Nanobody design against a DUF1330 domain-containing protein

The target is a DUF1330 domain-containing protein from Flavobacteriaceae.

Target sequence: MIYLTVLLYVKKGKEKVFVEYENAVLPILKEHNGVLIHRLRPLEENYIGTSTEEQPYEIHLISFASDQHFKAYLQDSKRASFDALKNESLRLSYIYKGEKL

Starting nanobody, numbered sequentially along the chain: QVQLVESGGGLVQAGDSLRLSCAASGRTFILQSMAWFRQAPGKEREFVAAINWLFDDTYYADSVRGRFTISKDNAKNTVNLRMNSLKSEDTAIYYCAAGRGFTYDSDASQSLFDYWGQGTQVTVSS

Structure prediction before any mutation:
Amino acid sequence: MIYLTVLLYVKKGKEKVFVEYENAVLPILKEHNGVLIHRLRPLEENYIGTSTEEQPYEIHLISFASDQHFKAYLQDSKRASFDALKNESLRLSYIYKGEKL
Amino acid sequence: QVQLVESGGGLVQAGDSLRLSCAASGRTFILQSMAWFRQAPGKEREFVAAINWLFDDTYYADSVRGRFTISKDNAKNTVNLRMNSLKSEDTAIYYCAAGRGFTYDSDASQSLFDYWGQGTQVTVSS
Repeated sequence: MIYLTVLLYVKKGKEKVFVEYENAVLPILKEHNGVLIHRLRPLEENYIGTSTEEQPYEIHLISFASDQHFKAYLQDSKRASFDALKNESLRLSYIYKGEKL
Repeated sequence: QVQLVESGGGLVQAGDSLRLSCAASGRTFILQSMAWFRQAPGKEREFVAAINWLFDDTYYADSVRGRFTISKDNAKNTVNLRMNSLKSEDTAIYYCAAGRGFTYDSDASQSLFDYWGQGTQVTVSS
């Protein structure tokens, strides 16, 4: 089992398009033994500490049964069919793969 | 810890084709996107094309869309830029760049890329 932490940065003014994209592609995770464990939106009033770094719009914790299942999700043609929504709304993402301790 | 080396630049005539290559070495497993930027004399460095390594999606500046193609070779850790129908305004130093995040802009900021090559000159004579 692999665990992914995803930081998502959205284009200014395109937040609703991003949510539309996520609503279309997140359900596809289950077709590839993927699980959306957490979907978090950092709130400015809940920020703890000081930072000059840009906050992500959303943070996801996702698991897949294996690297192969994650690769299959990335290559899913149904997911790719929503690329126009992705390209309009998403600016930058980081994906960190970790092991469960 | 990551080094990028461009090759394939040169002098060509308008209408010609040229292929640039960028070889990545070092801790290349941390790279998630690669891009080409260019800088003409007296101008700001501008975005040309990008590719996301895991997703295989590509992005192009409007000025090169349909003429340039970015591609990758996973086995060699290289990114290529095939430039067709070259124009005199394509004359520039072309820089390879690489970042630790995935970019989705057709006008991506230089600040999204952590590593840069030394550049290769492309000169298009009319």

All structures here are predicted, and every verdict on binding is computed from them, not measured.

1. What does p.Tyr59Ser do in the binder's CDR2, where the tyrosine lies against target Asn87 and hydrogen-bonds to it? The variant is less likely to bind than the starting design, by the model, and is dropped. Ser59 keeps its hydroxyl but makes no lasting contact, probably because it is too short. The interface also shifts: binder Gln32 and Leu54 meet target Ile95, while Leu54 leaves target Phe70 and Leu74, and binder Phe102 leaves Ile95.

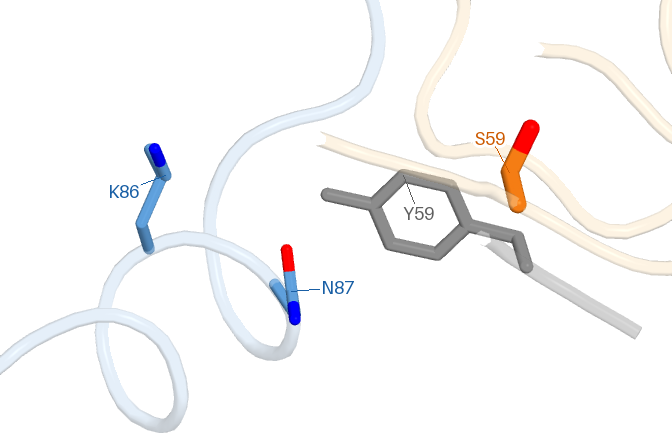
Close-up of p.Tyr59Ser with target Lys86 and Asn87, showing the old side chain in gray, the new one in orange and target residues in blue. Here and below, any dashes link polar atoms that lie close in one sampled model; only those that persist from model to model count as bonds in the text.

2. How does the binder's CDR3 respond to p.Gly101Asn/p.Thr103Pro, given that Gly101 only grazes target Leu92, Ser93 and Tyr94, and Thr103 brushes target Arg91? The pair is a large predicted loss and is discarded. The model finds no reliable placement for the binder. Either swap could distort the backbone where it pairs with the target's strand, but their effects cannot be separated.

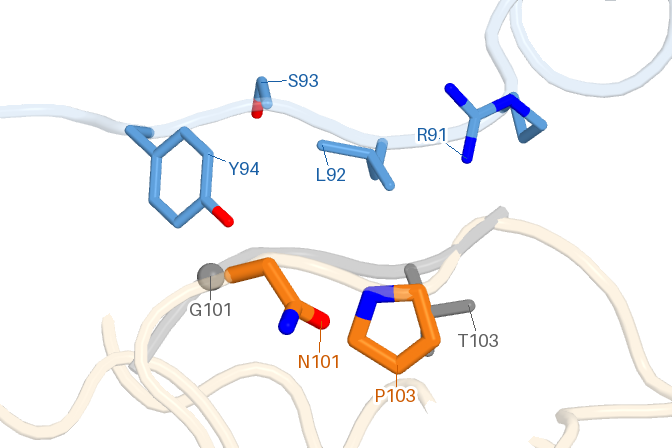
Close-up of p.Gly101Asn/p.Thr103Pro with target Arg91, Leu92, Ser93 and Tyr94.

3. What follows from p.Tyr104Pro? Binder Tyr104 rests against target Lys86, Leu90, Arg91 and Leu92, hydrogen-bonds to Ser93 and pairs its backbone with that of Arg91. The swap is predicted to be severely damaging, so the starting design stays. No dependable complex emerges. Proline lacks the ring, the hydroxyl and the backbone NH, so it probably undoes both packing and strand pairing.

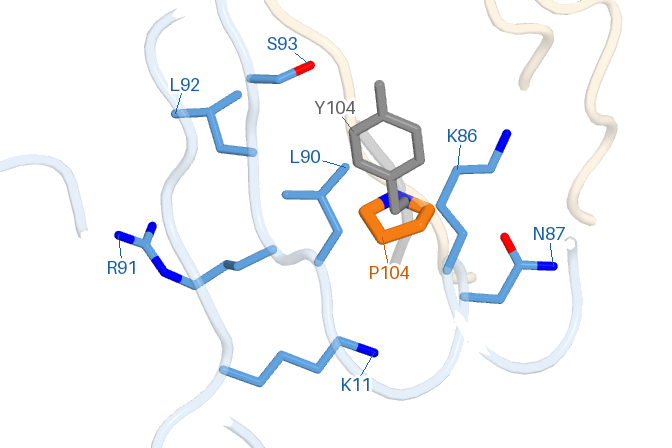
Close-up of p.Tyr104Pro with target residues including Lys86, Leu90, Arg91, Leu92 and Ser93.

4. What comes of p.Phe102Ile, where the binder's phenylalanine leans on target Ile95 and shares a backbone hydrogen bond with target Ser93? It strongly outperforms the start in silico and becomes the best design so far. Ile102 keeps both contacts, while binder Leu54 gains target Ile95 and binder Phe55 gains target Arg79 and Lys86. A compact, β-branched side chain may suit the strand pairing and let CDR2 settle closer.

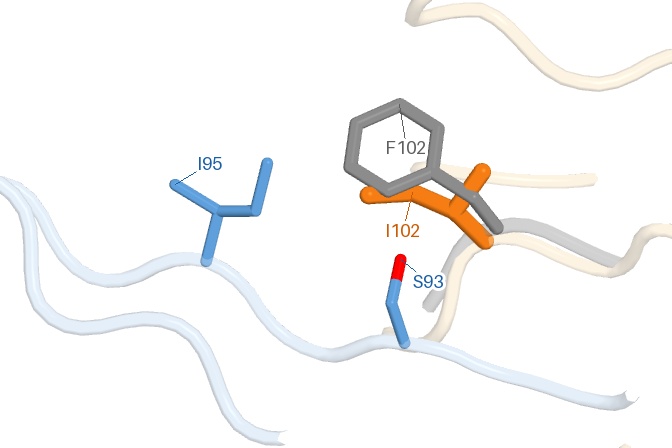
Close-up of p.Phe102Ile with target Ser93 and Ile95.

5. Does p.Gly99Ser/p.Thr103Ile matter, when binder Gly99 has no regular target contact and Thr103 only skims target Arg91 and Leu92? The pair is a predicted gain and joins Ile102 in the best design so far. Ser99 remains out of contact and Ile103 is as peripheral as the threonine, so contacts do not explain the result. The loop's shape may be steadier, but neither swap can take the credit alone.

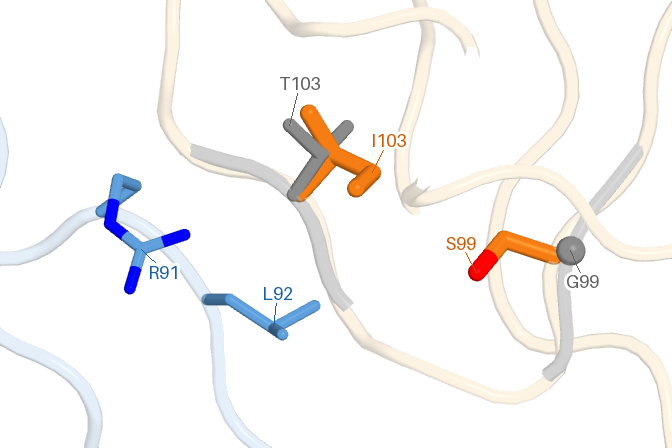
Close-up of p.Gly99Ser/p.Thr103Ile with target Arg91 and Leu92.

6. What happens with p.Gly101Ser, which adds a small side chain where the binder lightly touches target Leu92, Ser93 and Tyr94? By the model, this variant is much less likely to bind than the best design so far, and it is set aside. Ser101 packs against target Tyr94, and binder Leu112 against target Leu92, yet these additions do not account for the outcome. The loop may need a backbone shape that glycine adopts most easily.

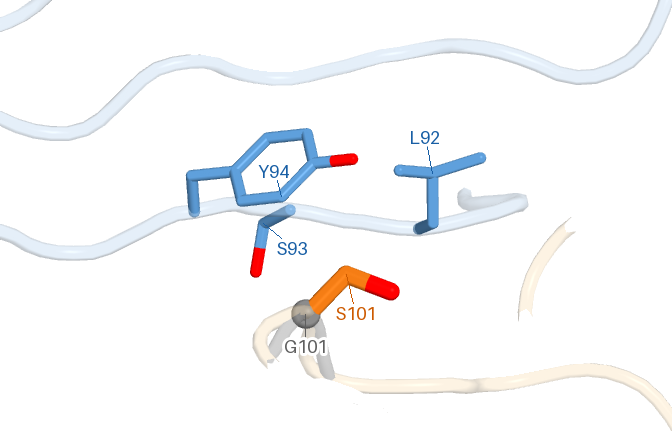
Close-up of p.Gly101Ser with target Leu92, Ser93 and Tyr94.

7. How does the hydrophobic swap p.Gly101Val fare at that same binder glycine beside target Leu92, Ser93 and Tyr94? It underperforms the best design so far in silico, and Gly101 stays. Valine produces the same new contacts as serine. Its penalty is smaller despite its greater bulk, so size alone is not the explanation. Nonpolar packing against target Tyr94 may repay part of the cost of losing glycine.

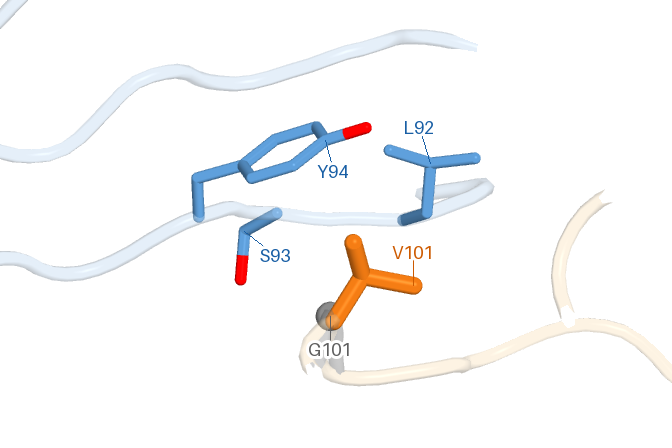
Close-up of p.Gly101Val with target Leu92, Ser93 and Tyr94.

8. What is the effect of p.Leu54Glu, where the binder's leucine nestles against target Phe70, Leu74 and Ile95? The result is a large predicted loss, and the swap is rejected. Glu54 has no persistent contact, and neighbouring Phe55 loses target Arg79 and Lys86. This hydrophobic patch offers a carboxylate nothing in return for shedding water, which probably loosens this part of CDR2.

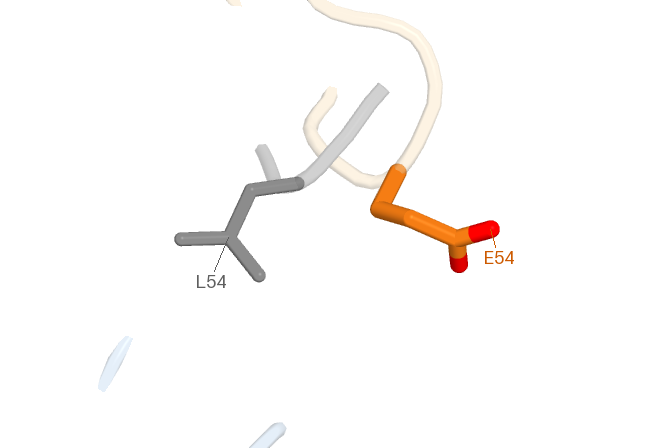
Close-up of p.Leu54Glu, with the earlier binder laid onto the new pose.

9. Where does p.Gly101Pro/p.Ile102Phe lead? Binder Gly101 skirts target Leu92, Ser93 and Tyr94, while Ile102 contacts target Ile95 and bonds to the Ser93 backbone. The combination is predicted to be highly damaging and is not kept. The model cannot place the binder with confidence. Phe102 allowed a defined complex in the starting design, which casts suspicion on the rigid proline, although this step does not isolate it.

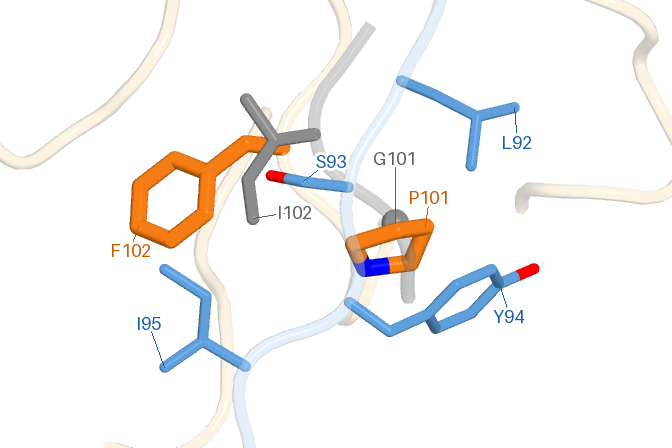
Close-up of p.Gly101Pro/p.Ile102Phe with target Leu92, Ser93, Tyr94 and Ile95.

10. What about p.Ile102Phe alone, replacing the binder isoleucine that meets target Ser93 and Ile95? It heavily underperforms the best design so far in silico, so Ile102 remains. Phenylalanine keeps both local contacts, but binder Leu54 loses target Ile95 and binder Phe55 loses target Arg79 and Lys86. These are the very contacts gained in step 4, suggesting that position 102 influences how CDR2 sits.

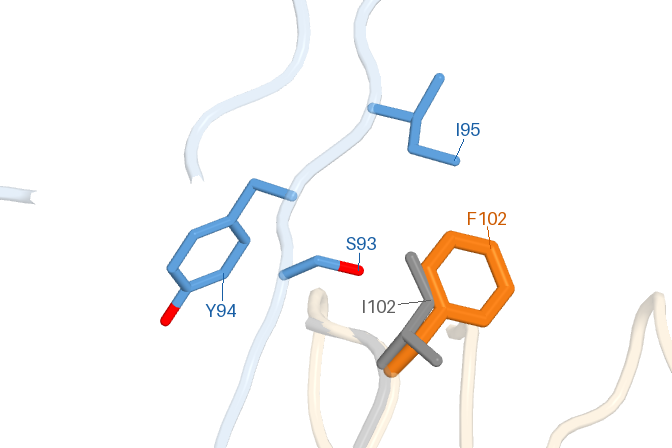
Close-up of p.Ile102Phe with target Ser93, Tyr94 and Ile95.

11. How does p.Tyr104Pro play out now that the binder carries Ser99, Ile102 and Ile103? Here the tyrosine lies against target Lys86 and Leu90 through Ser93, with hydrogen bonds to Ser93 and the Arg91 backbone. The variant is far less likely to bind, by the model, and is abandoned. As in step 3, no reliable complex forms, so the remodelled loop apparently still depends on this anchor.

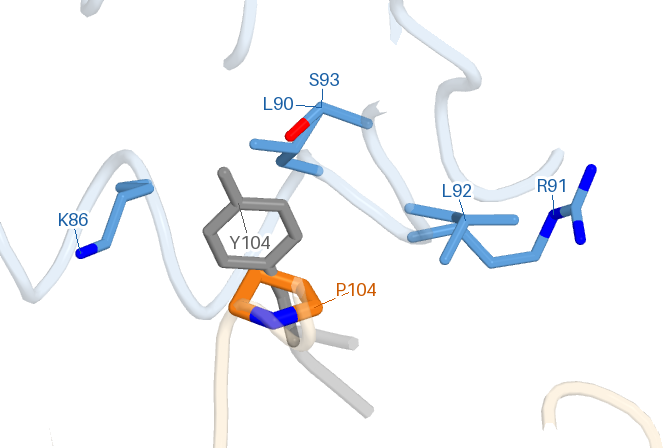
Close-up of p.Tyr104Pro with target Lys86, Leu90, Arg91, Leu92 and Ser93.

12. What do two charges bring in p.Gly101Asp/p.Ile102Arg, where binder Gly101 brushes target Leu92 through Tyr94 and Ile102 engages target Ser93 and Ile95? They bring a large predicted loss, and neither is retained. The binder's placement becomes uncertain. Losing glycine and putting a charge beside hydrophobic Ile95 are both plausible causes, and this variant cannot tell them apart.

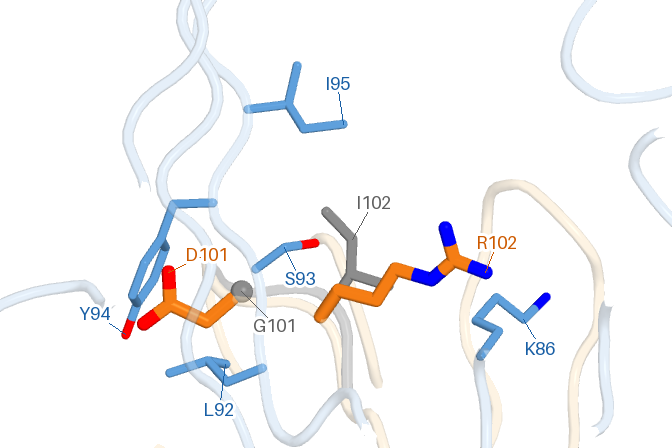
Close-up of p.Gly101Asp/p.Ile102Arg laid onto the earlier design's pose, with target Lys86 and Leu92 through Ile95.

13. What changes with p.Tyr104His, which puts a smaller ring where the binder's tyrosine spans target Lys86 and Leu90 through Ser93? The swap is predicted to be damaging and is left behind. His104 preserves the hydrogen bonds to target Arg91 and Ser93 but no longer packs against Lys86 or Ser93. Binder Phe55 also loses Lys86, and binder Tyr59 stops packing against target Asn87. A new salt bridge from binder Asp105 to target Lys11 seems insufficient to offset the reduced coverage.

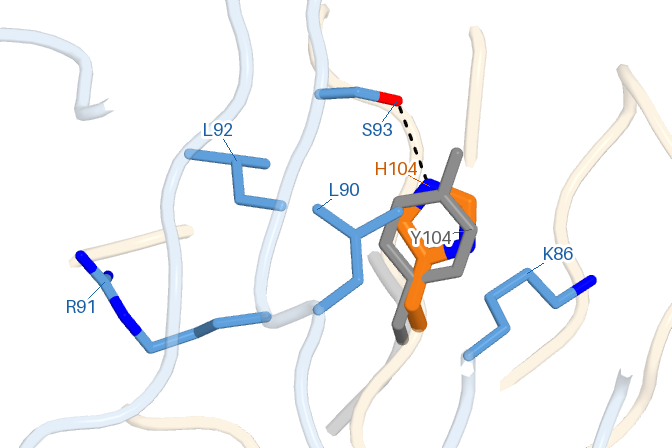
Close-up of p.Tyr104His with target Lys86, Leu90, Arg91, Leu92 and Ser93.

14. How does p.Asp57Tyr/p.Ile102Leu turn out? Binder Asp57 forms a salt bridge with target Lys86 but sits near the like-charged target Asp83, and Ile102 meets target Ser93 and Ile95. The pair underperforms badly in silico and is dropped. Tyr57 packs against and hydrogen-bonds to both Asp83 and Lys86, while Leu102 keeps the local contacts. However, binder Leu54 and Phe55 lose the same contacts as in step 10. That hints that isoleucine's shape matters, though losing the salt bridge may also contribute.

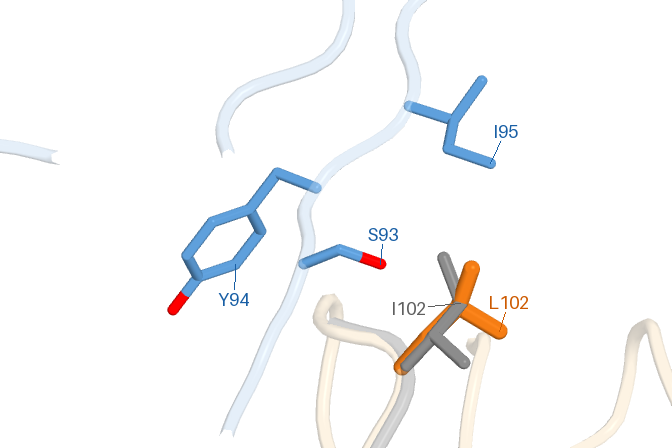
Close-up of the p.Ile102Leu swap with target Ser93, Tyr94 and Ile95.

15. What results from p.Tyr104Glu, placing an acid where the binder's ring contacts target Lys86 and Leu90 through Ser93? By the model, the variant is much less likely to bind, so tyrosine stays. Glu104 forms a salt bridge with Lys86 and keeps the backbone bond to Arg91, and binder Asp105 pairs with target Lys11. Position 104 loses Leu92 and Ser93, however, and CDR2 packing against target Lys86 and Asn87 recedes. Charge pairing appears a poor substitute for the ring.

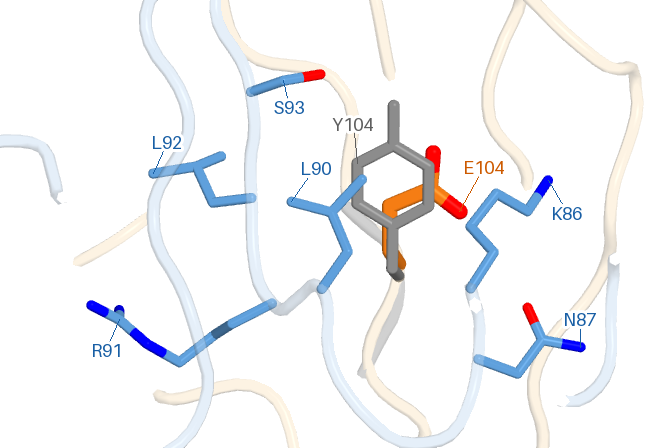
Close-up of p.Tyr104Glu with target Lys86, Asn87 and Leu90 through Ser93.

16. And what of p.Tyr104Val, a short hydrophobic replacement for the binder tyrosine that covers target Lys86 and Leu90 through Ser93? This is a large predicted loss and is not carried forward. Val104 retains Lys86, Leu90 and Arg91, including the backbone bond, but loses Leu92 and Ser93. Binder Asp105 gains target Arg91, while binder Tyr59 loses its packing against target Asn87. Histidine, the least costly replacement, still reaches Leu92 and Ser93, so those contacts probably matter.

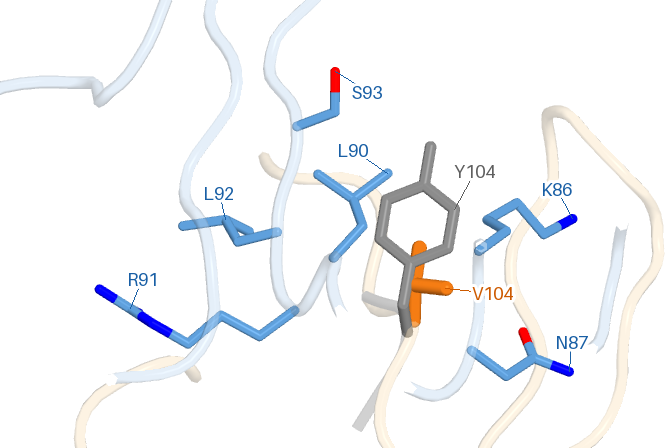
Close-up of p.Tyr104Val with target Lys86, Asn87 and Leu90 through Ser93.

17. How does the binder take p.Arg100Pro/p.Gly101Leu, where Arg100 just brushes target Tyr94 and Gly101 skims target Leu92 through Tyr94? The pair is predicted to be severely damaging, and the best design so far stands. No trustworthy complex is obtained. Both swaps restrict the backbone just ahead of the strand pairing, so either or both could be responsible.

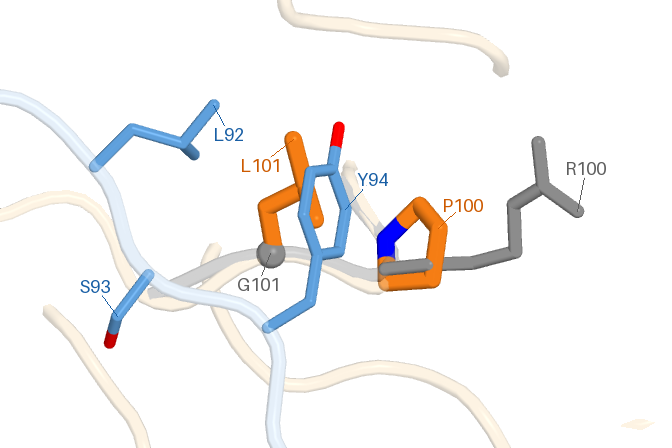
Close-up of p.Arg100Pro/p.Gly101Leu laid onto the earlier design's pose, with target Leu92, Ser93 and Tyr94.

18. What does p.Leu112Asp do further along CDR3, where the binder's leucine makes only glancing contact with target Arg91 and Leu92? It is predicted to be advantageous and is kept. Asp112 forms a salt bridge with Arg91 and packs against Leu92. The likely reason is that a lightly used hydrophobic side chain gives way to one that complements a nearby positive charge.

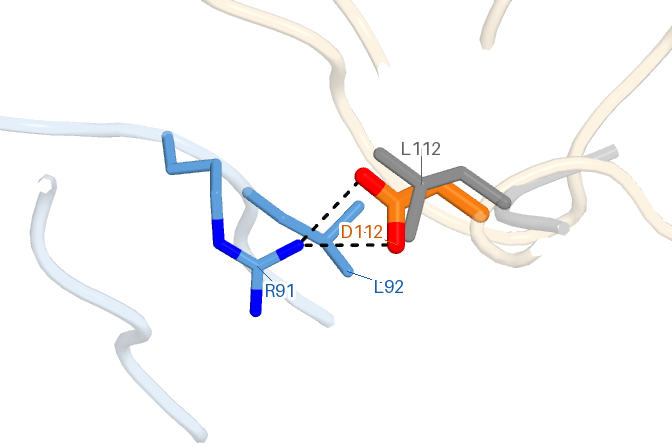
Close-up of p.Leu112Asp with target Arg91 and Leu92.

The best design overall carries p.Gly99Ser/p.Phe102Ile/p.Thr103Ile/p.Leu112Asp. By the model, it is far more likely to bind than the start, and its interface is predicted with confidence.

Final sequence: QVQLVESGGGLVQAGDSLRLSCAASGRTFILQSMAWFRQAPGKEREFVAAINWLFDDTYYADSVRGRFTISKDNAKNTVNLRMNSLKSEDTAIYYCAASRGIIYDSDASQSDFDYWGQGTQVTVSS

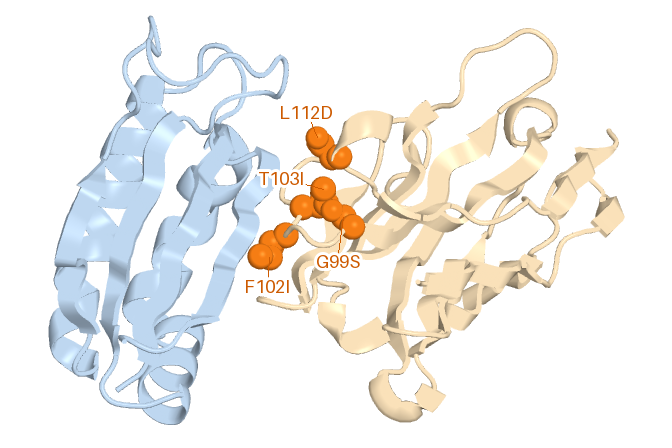
The whole final complex, with the target in pale blue, the binder in pale orange and side chains that differ from the start as orange spheres.

Against this target, the predictions favor a CDR3 that pairs its backbone with the strand at target Arg91 and Ser93. Binder position 104 does best as tyrosine, which spans target Lys86 and Leu90 through Ser93 and hydrogen-bonds to Ser93. Position 102 favors isoleucine beside target Ile95, position 101 favors glycine, and position 112 benefits from an aspartate facing target Arg91. Ser99 and Ile103 are supported only as a pair.

In the binder's CDR2, the predictions favor hydrophobic Leu54 against target Leu74 and Ile95, and Tyr59 reaching target Asn87. Binder Phe55 covers target Leu74 and Arg79, and binder Asp57 pairs with target Lys86, though neither is tested alone. The model argues against an acid at binder position 54, a short side chain at 59, phenylalanine at 102 and smaller residues at 104. Every variant with a proline in the stretch from 100 to 104 also fares poorly, as does every one that gives up Gly101, even when it adds contacts.